# Reshaping a minibinder against a MarR family regulator

A lone tryptophan sits among leucines at the binding site of the MarR family transcriptional regulator from Hylemonella gracilis. Around this hydrophobic patch lie a proline-containing loop and several arginines. Here we mutate a 93-residue minibinder designed against that surface, always building on the best design so far. Every structure and outcome is computed, and none comes from a laboratory measurement.

Target sequence: MPPAEQAFELIHAIMHLHRAQQLRGLPEGPSELSHMEGKALGFIARHPGATQSELVTRSRRDKAQIARLIGHLRERGLIETQVDAQDRRSQRLQLSAAGQRLHETQQERWRKLARQGMASLSAEENRLLVALLQKVEQSLREDADTGNA

Starting binder: GSESYEELVDFLTELHLEGAASLSDKKPPSDYYYNPEKLAEKLKKKLPNFSDKKINRLVFAFRNGVEEDADEYPFNEEAARKTAKRVLDLVLQ

Co-folded model of the target and the binder:
């Protein structure tokens, strides 16, 4: 099997194992954040006061999907919103105290899983792996955007 | 056996299409993707023999599966069905 084909087969196998690992580590109850919810809270944590439009751009997701996500996160008490004075159709976002705690808890869980999954690699090997995966990711993103050039 | 599995895949496929975005000419009656408690209640009714632990795992895996498809693929039944099978298989193993 050619190395490129073997690499993609390994990526699929790794994702399957990673998903199984995540399921084993879940807390009780259905309140756990989805990956998209977790990414949204992380973005807001790093950029308090960022607009909903900035989150749409960052996520590369449909505007309506992000609007529904934000509404749901607010309903759960995990974020607070304020109308943007310069664009009243946009909202500025901040984590609530509860949102901050949940974000920190989930971040620690994912850090632990990442350390466990990469434990056989040296720090240098991990840095190289990240660089190689970023090159592949960028290439796939550019292929998706080929109609823009 | 396989009929029960295929019925569950069909159910999850329909729910996936409903939850990922309203691509039909009409809005879905509810947004189960964005409300994990409502999703859990619906799954418990469909799967009365699943433990609360299995239901929680299914809620988590289902919601993440919808997210993985929604930003790269337009909705189509074949993609949703493939994801539904993967999600169910993860929970059943």
């Amino acid at each position: 099997m050619p190395p490129a084909e073997q690499a993609f087969e390994l990526i699929h196998a790794i994702m399957h194992l990673h998903r199984a690992q995540q399921l084993r580590g879940l807390p009780e109850g259905p309140s756990e954040l989805s990956h998209m919810e977790g990414k949204a809270l992380g973005f807001i944590a790093r950029h308090p006061g960022a607009t909903q439009s900035e989150l749409v751009t960052r996520s590369r997701r449909d505007k309506a999907q992000i609007a529904r996500l934000i509404g749901h996160l607010r309903e759960r008490g995990l974020i607070e919103t304020q109308v943007d004075a310069q664009d009243r159709r946009s909202q500025r976002l901040q984590l609530s105290a509860a949102g901050q705690r949940l974000h920190e808890t989930q971040q620690e869980r994912w850090r632990k899983l990442a350390r466990q999954g990469m434990a056989s690699l040296s720090a240098e090997e991990n840095r190289l792996l990240v660089a190689l995966l970023q090159k592949v990711e960028q290439s796939l993103r550019e292929d998706a955007d080929t109609g823009n050039a | 056996g396989s009929e029960s599995y295929e019925e569950l895949v069909d159910f999850l496929t329909e729910l996936h299409l409903e939850g990922a975005a309203s691509l039909s000419d009409k809005k879905p009656p509810s947004d189960y993707y964005y409300n994990p408690e409502k999703l859990a209640e619906k799954l418990k009714k469909k799967l009365p023999n699943f433990s609360d632990k299995k239901i929680n795992r299914l809620v988590f895996a289902f919601r993440n599966g919808v997210e993985e498809d929604a930003d790269e693929y337009p909705f189509n039944e074949e993609a949703a069905r493939k994801t539904a099978k993967r999600v169910l298989d993860l929970v059943l193993q």

In the starting model, the binder's third helix supplies most of the interface. Its Phe60 rests against target Trp110 and nearby leucines, while its Arg63, Glu68 and Asp71 pair with oppositely charged target side chains.

## Round 1: p.Asp31Glu

Variant p.Asp31Glu is predicted to enhance affinity. The mutation lengthens an acidic side chain in a binder loop, where neither residue makes a lasting contact with the target.

Elsewhere, binder Ser22 and the backbone of binder Lys27 gain hydrogen bonds to target Arg68, while binder Pro36 leaves target Pro30. The benefit may therefore be indirect, through a shift in the loop. Glu31 is carried forward.

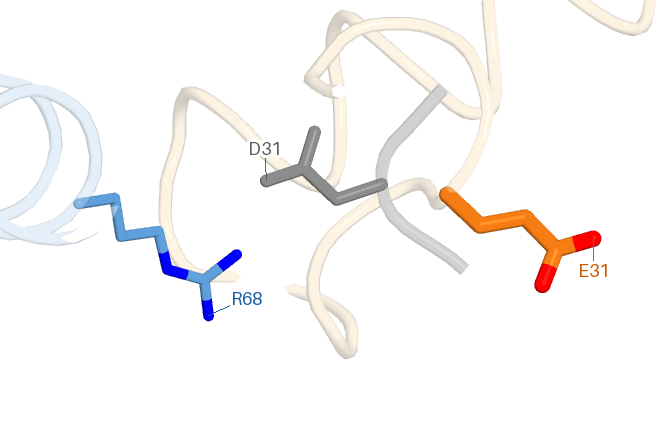
The p.Asp31Glu site, with the old side chain in gray, the new one in orange and target Arg68 in blue. In every panel, a dashed line is a polar contact in that particular model; the text goes by what most predictions agree on, which may be fewer bonds.

## Round 2: p.Ser22Glu + p.Lys27Asp + p.Ala70Leu

Introduced into the binder, p.Ser22Glu + p.Lys27Asp + p.Ala70Leu lowers the predicted affinity. In the first helix, Glu22 keeps the backbone hydrogen bond to target Arg68 but loses the one made by serine's hydroxyl. Loop residue 27 loses its backbone bond to that arginine, and residue 70 no longer grazes target Gln65.

Adding acids near an arginine evidently does not guarantee a salt bridge. The variant is set aside.

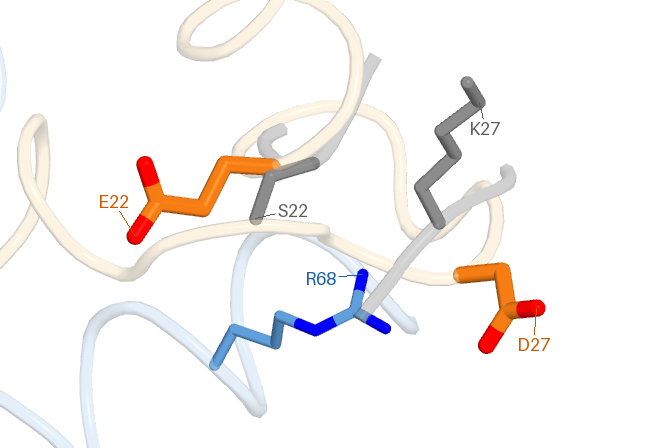
Mutations p.Ser22Glu + p.Lys27Asp with target Arg68.

## Round 3: p.Tyr33Trp + p.Arg63His + p.Arg86Lys

Built from the best design so far, p.Tyr33Trp + p.Arg63His + p.Arg86Lys is predicted to be much the weaker binder. It cannot be placed reliably on the target, so only the old contacts can guide us.

Binder Arg63 normally lies against target Ser34 and forms a salt bridge with target Glu37, which a shorter, mostly neutral histidine would struggle to keep. Binder Tyr33 only brushes the target, and binder Arg86 sits near the like charge of target Arg19, but their mutations may contribute too.

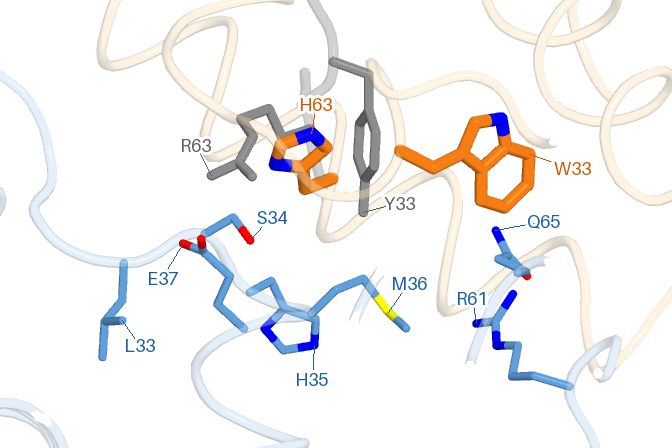
Mutations p.Tyr33Trp + p.Arg63His with target residues including Ser34, Met36 and Glu37.

## Round 4: p.Ser22Ala + p.Glu68Leu + p.Arg86Ser

Under p.Ser22Ala + p.Glu68Leu + p.Arg86Ser, interaction with the target is expected to be strongly disfavoured. No dependable complex emerges. Ala22 lacks the hydroxyl that bonds to target Arg68, and Leu68 cannot replace glutamate's salt bridge to target Arg19. Removing binder Arg86 might ease repulsion from that same Arg19, but any relief is outweighed.

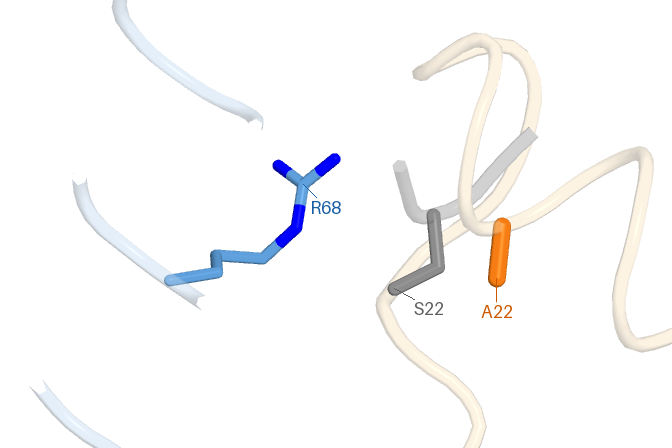
Mutation p.Ser22Ala with target Arg68.

## Round 5: p.Phe60Lys + p.Glu67Ile + p.Asp71Ser

Variant p.Phe60Lys + p.Glu67Ile + p.Asp71Ser is computed to lower affinity sharply, and its position on the target is uncertain.

All three mutations fall on the third helix. Lysine brings a charge to the spot where Phe60 nestles among target Leu23, Leu26, Glu32 and Trp110. Isoleucine cannot reproduce the hydrogen bonds from Glu67 to target Ser34 and the Met36 backbone, and serine gives up the salt bridge from Asp71 to target Arg61. Any of these could be costly.

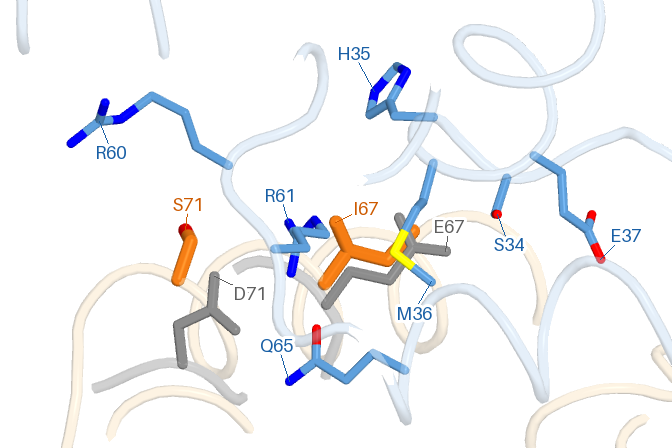
Mutations p.Glu67Ile + p.Asp71Ser overlaid on the earlier pose, with target Ser34, Met36, Arg61 and Gln65.

## Round 6: p.Leu23Tyr + p.Ala40Thr + p.Arg86Asn

Introducing p.Leu23Tyr + p.Ala40Thr + p.Arg86Asn severely compromises the modelled affinity. Binder Leu23 lies against target Met36 and Gln65, whereas the larger tyrosine meets target Arg68 instead. Thr40 only skims target Pro30, where alanine fits closely, and Asn86 has no stable partner.

Binder Ser22 and Lys27 also lose hydrogen bonds to target Arg68. New contacts from the third helix to target Glu32 and Ser34 apparently do not make up for the disruption.

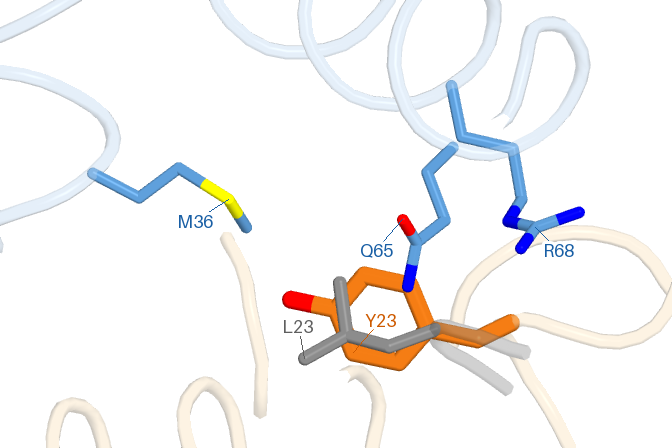
Mutation p.Leu23Tyr with target Met36, Gln65 and Arg68.

## Round 7: p.Arg57Ile + p.Ala61Met + p.Glu67His

Compared with the best design so far, p.Arg57Ile + p.Ala61Met + p.Glu67His is a far weaker binder in the prediction, with no trustworthy bound arrangement.

Binder Arg57 both leans on target Leu23 and donates a hydrogen bond to its backbone, a bond that an isoleucine side chain cannot make. Met61 adds bulk where alanine just reaches the same leucine. His67 removes the carboxylate that engages target Ser34 and Met36.

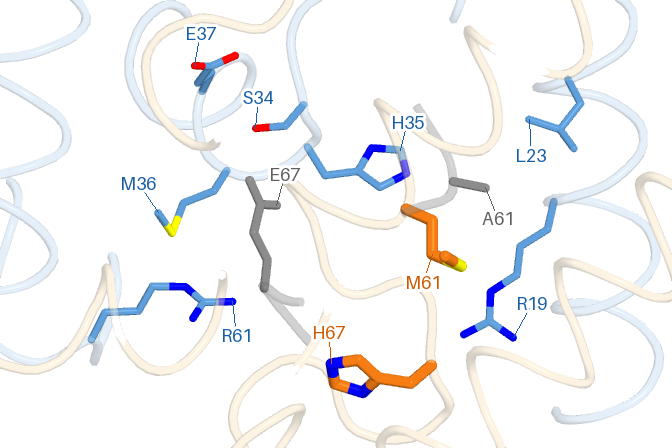
Mutations p.Ala61Met + p.Glu67His overlaid on the earlier pose, with target Leu23, Ser34 and Met36.

## Round 8: p.Tyr33Ile + p.Phe60Leu + p.Leu90Ile

With p.Tyr33Ile + p.Phe60Leu + p.Leu90Ile, binding is predicted to be heavily disfavoured. Although all the new residues are hydrophobic, the model finds no convincing fit.

Leu60 may underfill the space beside target Trp110. In the fourth helix, the branching of Ile90 may disturb packing against target Arg19, Ala20 and Leu23. Binder Tyr33 has only light contacts to lose. Shape seems to matter as well as hydrophobicity, though no single mutation can be blamed.

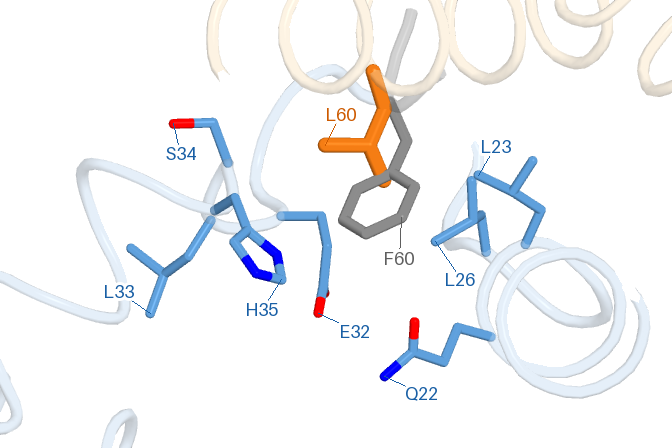
Mutation p.Phe60Leu with target residues including Leu23, Leu26 and Glu32.

## Round 9: p.Glu37Asp + p.Arg57Ala + p.Phe60Glu

Variant p.Glu37Asp + p.Arg57Ala + p.Phe60Glu is predicted to reduce affinity greatly, and its binding mode is unresolved. Asp37 shortens a second-helix side chain that rests on target Pro30, and Ala57 removes the arginine that holds target Leu23. Glu60 would put a negative charge among leucines and beside target Glu32, probably a poor substitute for an aromatic ring.

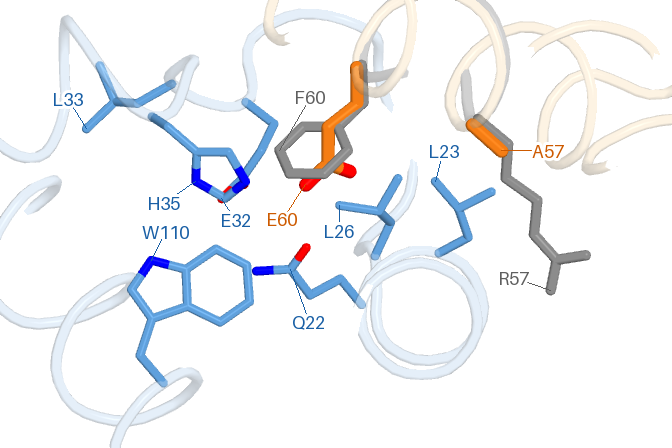
Mutations p.Arg57Ala + p.Phe60Glu overlaid on the earlier pose, with target Leu23, Leu26, Glu32 and Trp110.

## Round 10: p.Ser22Glu

Introduced alone, p.Ser22Glu gives a lower predicted affinity. As in round 2, the backbone hydrogen bond to target Arg68 survives and the side-chain bond disappears. Binder Tyr34 also loses its packing against that arginine, and binder Leu90 parts from target Leu23.

This single mutation shows that the model prefers serine to glutamate here, perhaps because the short hydroxyl has the reach that suits this arginine.

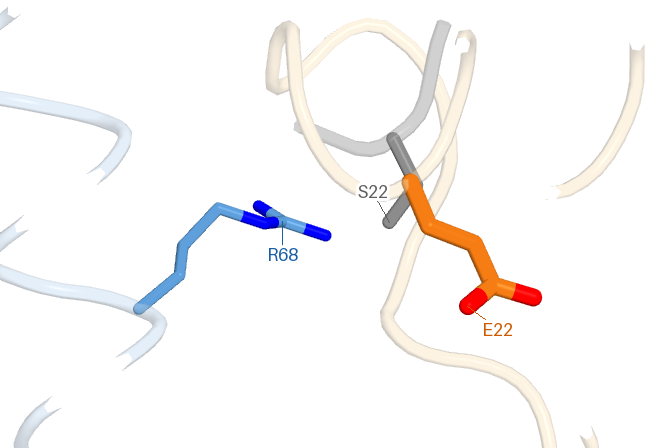
Mutation p.Ser22Glu with target Arg68.

## Round 11: p.Glu67Phe

Built from the best design so far, p.Glu67Phe is modelled as a much weaker binder. This mutation alone is enough to leave the complex without a reliable structure.

Binder Glu67 accepts hydrogen bonds from target Ser34 and the Met36 backbone at the start of a target helix, where exposed amide groups generally welcome a carboxylate. Phenylalanine cannot play that part. Losing the carboxylate could also help explain the variants carrying isoleucine or histidine here.

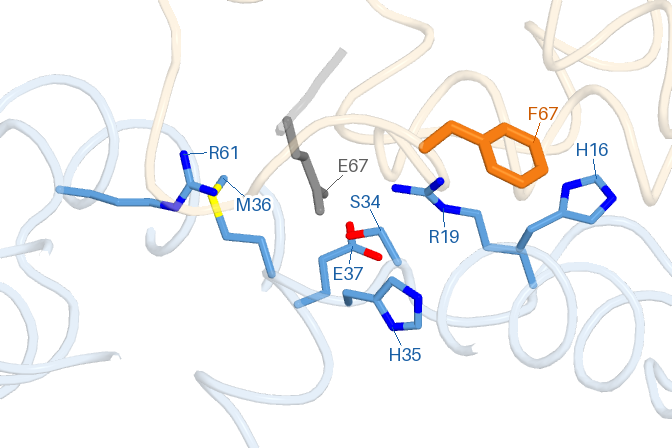
Mutation p.Glu67Phe overlaid on the earlier pose, with target Ser34, His35, Met36 and Arg61.

## Round 12: p.Leu23Gly + p.Arg63Gly + p.Val91Leu

Under p.Leu23Gly + p.Arg63Gly + p.Val91Leu, the interaction is expected to be far less favourable, and no clear placement is found. The glycines strip away the side chain that meets target Met36 and Gln65 and the one that pairs with target Glu37. They may also loosen the binder's first and third helices. Binder Val91 is only at the edge of target Leu23, so its share is hard to judge.

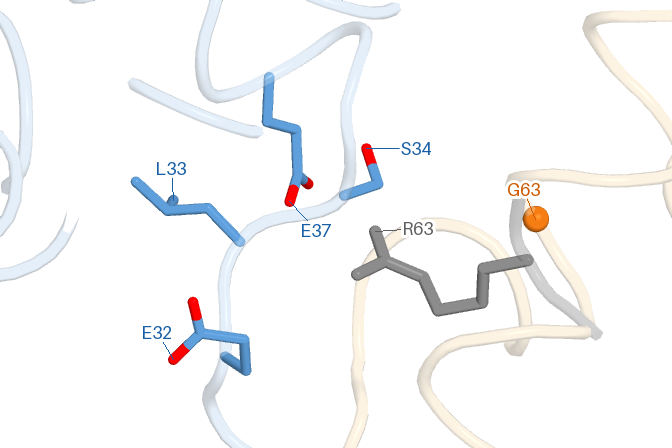
Mutation p.Arg63Gly overlaid on the earlier pose, with target Glu32, Leu33, Ser34 and Glu37.

## Round 13: p.Ser22Lys + p.Lys27Asn + p.Asp71Leu

Variant p.Ser22Lys + p.Lys27Asn + p.Asp71Leu is computed to be affinity-lowering. Binder residues 22 and 27 both let go of target Arg68, and binder Asp25 loses its salt bridge to it. Leu71 still touches target Arg61, but without aspartate's charge pairing or its hydrogen bond to target Gln65.

These polar losses seem to outweigh new contacts with target Pro30 and Glu32. The round 1 variant remains the best design so far.

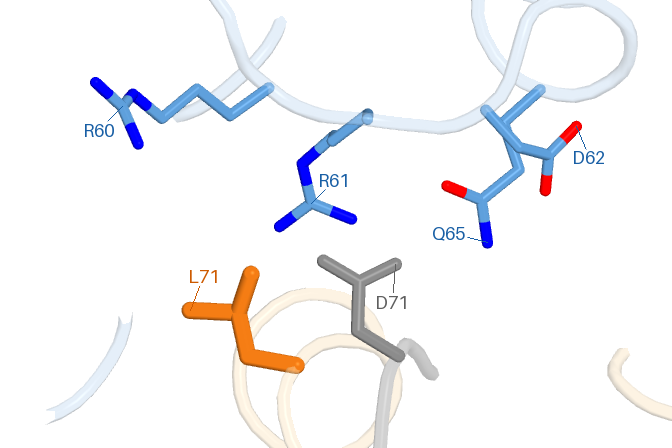
Mutation p.Asp71Leu with target Arg60, Arg61, Asp62 and Gln65.

## Round 14: p.Ala40Pro + p.Asn64Leu + p.Glu68Leu

Placed in the binder, p.Ala40Pro + p.Asn64Leu + p.Glu68Leu greatly compromises predicted affinity and leaves the docking uncertain. The leucines cannot supply the hydrogen bonds from binder Asn64 to target His35 or the salt bridge from binder Glu68 to target Arg19. Proline may also distort the second helix where it meets target Pro30.

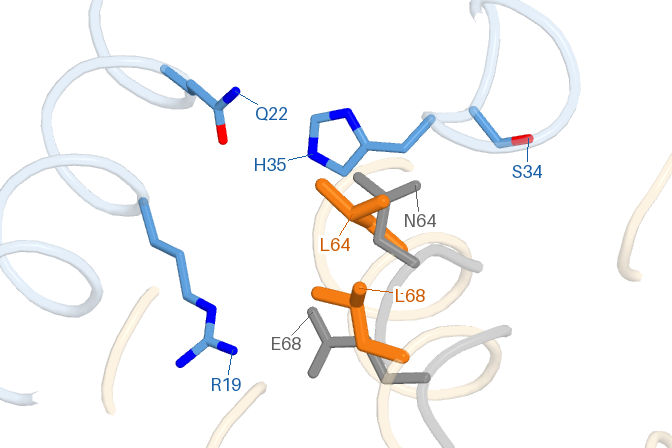
Mutations p.Asn64Leu + p.Glu68Leu overlaid on the earlier pose, with target Arg19, Gln22, Ser34 and His35.

## Round 15: p.Tyr34Gly + p.Ala70Leu + p.Tyr73Lys

Built from the best design so far, p.Tyr34Gly + p.Ala70Leu + p.Tyr73Lys is predicted to be the stronger binder. Leu70 settles against target Met36 and Gln65, where alanine scarcely reaches the latter. Gly34 gives up tyrosine's close contacts with target Arg68 and His72, but neighbouring binder Tyr33 now rests on that histidine. Loop residue 73 has no lasting contact before or after.

The new packing may outweigh the losses, which include the bonds from the binder's Ser22 and Asp25 side chains to target Arg68. Leu70 also appears in the less favoured variant of round 2, so it cannot take the credit alone. All three mutations are kept.

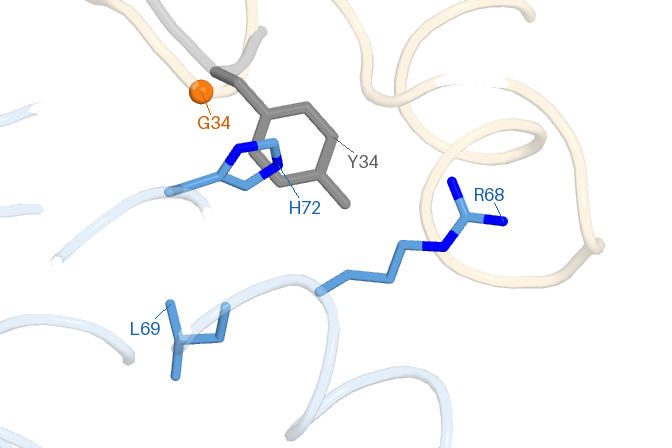
Mutation p.Tyr34Gly with target Arg68, Leu69 and His72.

## Round 16: p.Ser2Lys + p.Leu8Ile + p.Asp25Gly

Under p.Ser2Lys + p.Leu8Ile + p.Asp25Gly, interaction with the target is predicted to be favoured. Binder positions 2 and 8 make no persistent target contact. Gly25 loses a backbone hydrogen bond to target Arg68, while binder Ser22 regains its side-chain bond to it.

Glycine may let the loop relax, but this exchange of contacts does not clearly explain the gain. All three mutations are carried forward.

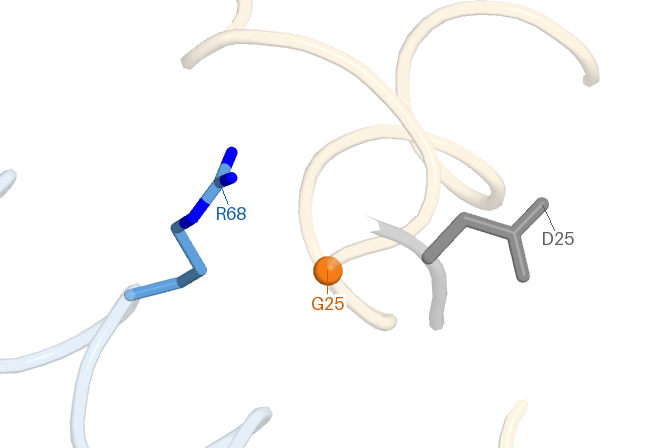
Mutation p.Asp25Gly with target Arg68.

## Round 17: p.Pro29Arg + p.Arg63Tyr + p.Asn64Ile

Variant p.Pro29Arg + p.Arg63Tyr + p.Asn64Ile is predicted to lower affinity steeply, with no credible complex. Binder Pro29 lies against target Arg68, so an arginine there could bring like charges together. Tyr63 cannot form the salt bridge to target Glu37, and Ile64 lacks the amide that bonds to the backbone of target His35. None of these mutations is kept.

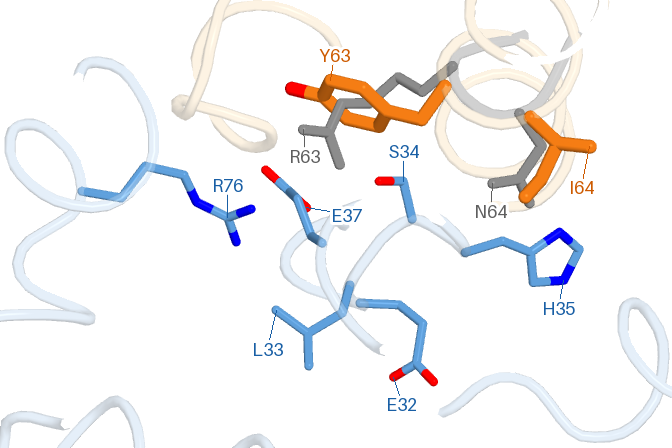
Mutations p.Arg63Tyr + p.Asn64Ile overlaid on the earlier pose, with target Ser34, His35, Glu37 and Arg76.

## The resulting design

The best design overall is that of round 16, carrying p.Ser2Lys + p.Leu8Ile + p.Asp25Gly + p.Asp31Glu + p.Tyr34Gly + p.Ala70Leu + p.Tyr73Lys. It is predicted to bind far better than the starting design, and its interface is modelled with confidence.

Final binder: GKESYEEIVDFLTELHLEGAASLSGKKPPSEYYGNPEKLAEKLKKKLPNFSDKKINRLVFAFRNGVEEDLDEKPFNEEAARKTAKRVLDLVLQ

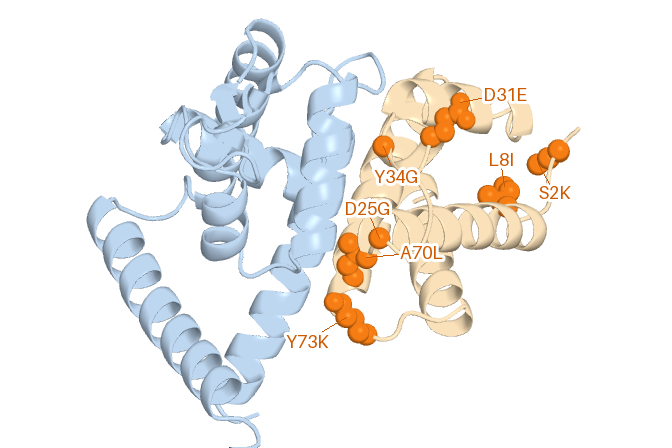
The whole final complex, with the target in pale blue, the binder in pale orange and side chains that differ from the start as orange spheres.

## What this target wants from a binder

The predictions favour a central helix with an aromatic anchor and well-matched polar groups. Binder Phe60 fills the patch formed by target Leu23, Leu26 and Trp110, flanked by binder Arg57 and Leu90. Glu67, supported by a single-mutation comparison, offers its carboxylate to target Ser34 and the Met36 backbone. Combined mutations suggest also keeping a positive Arg63 for target Glu37, the Asn64 amide for target His35, and acidic Glu68 and Asp71 for target Arg19 and Arg61, respectively.

Around that core, the favoured design presents a small Ser22 hydroxyl and loop backbone to target Arg68, Tyr33 to target His72, a compact Ala40 to target Pro30, and Leu70 to target Gln65. Every predicted gain includes a loop mutation and leaves the core side chains intact.

The predictions argue against placing a charge or a smaller side chain at binder position 60, exchanging the third helix's polar contacts for hydrophobic ones, or putting glutamate at position 22 simply because a target arginine is nearby.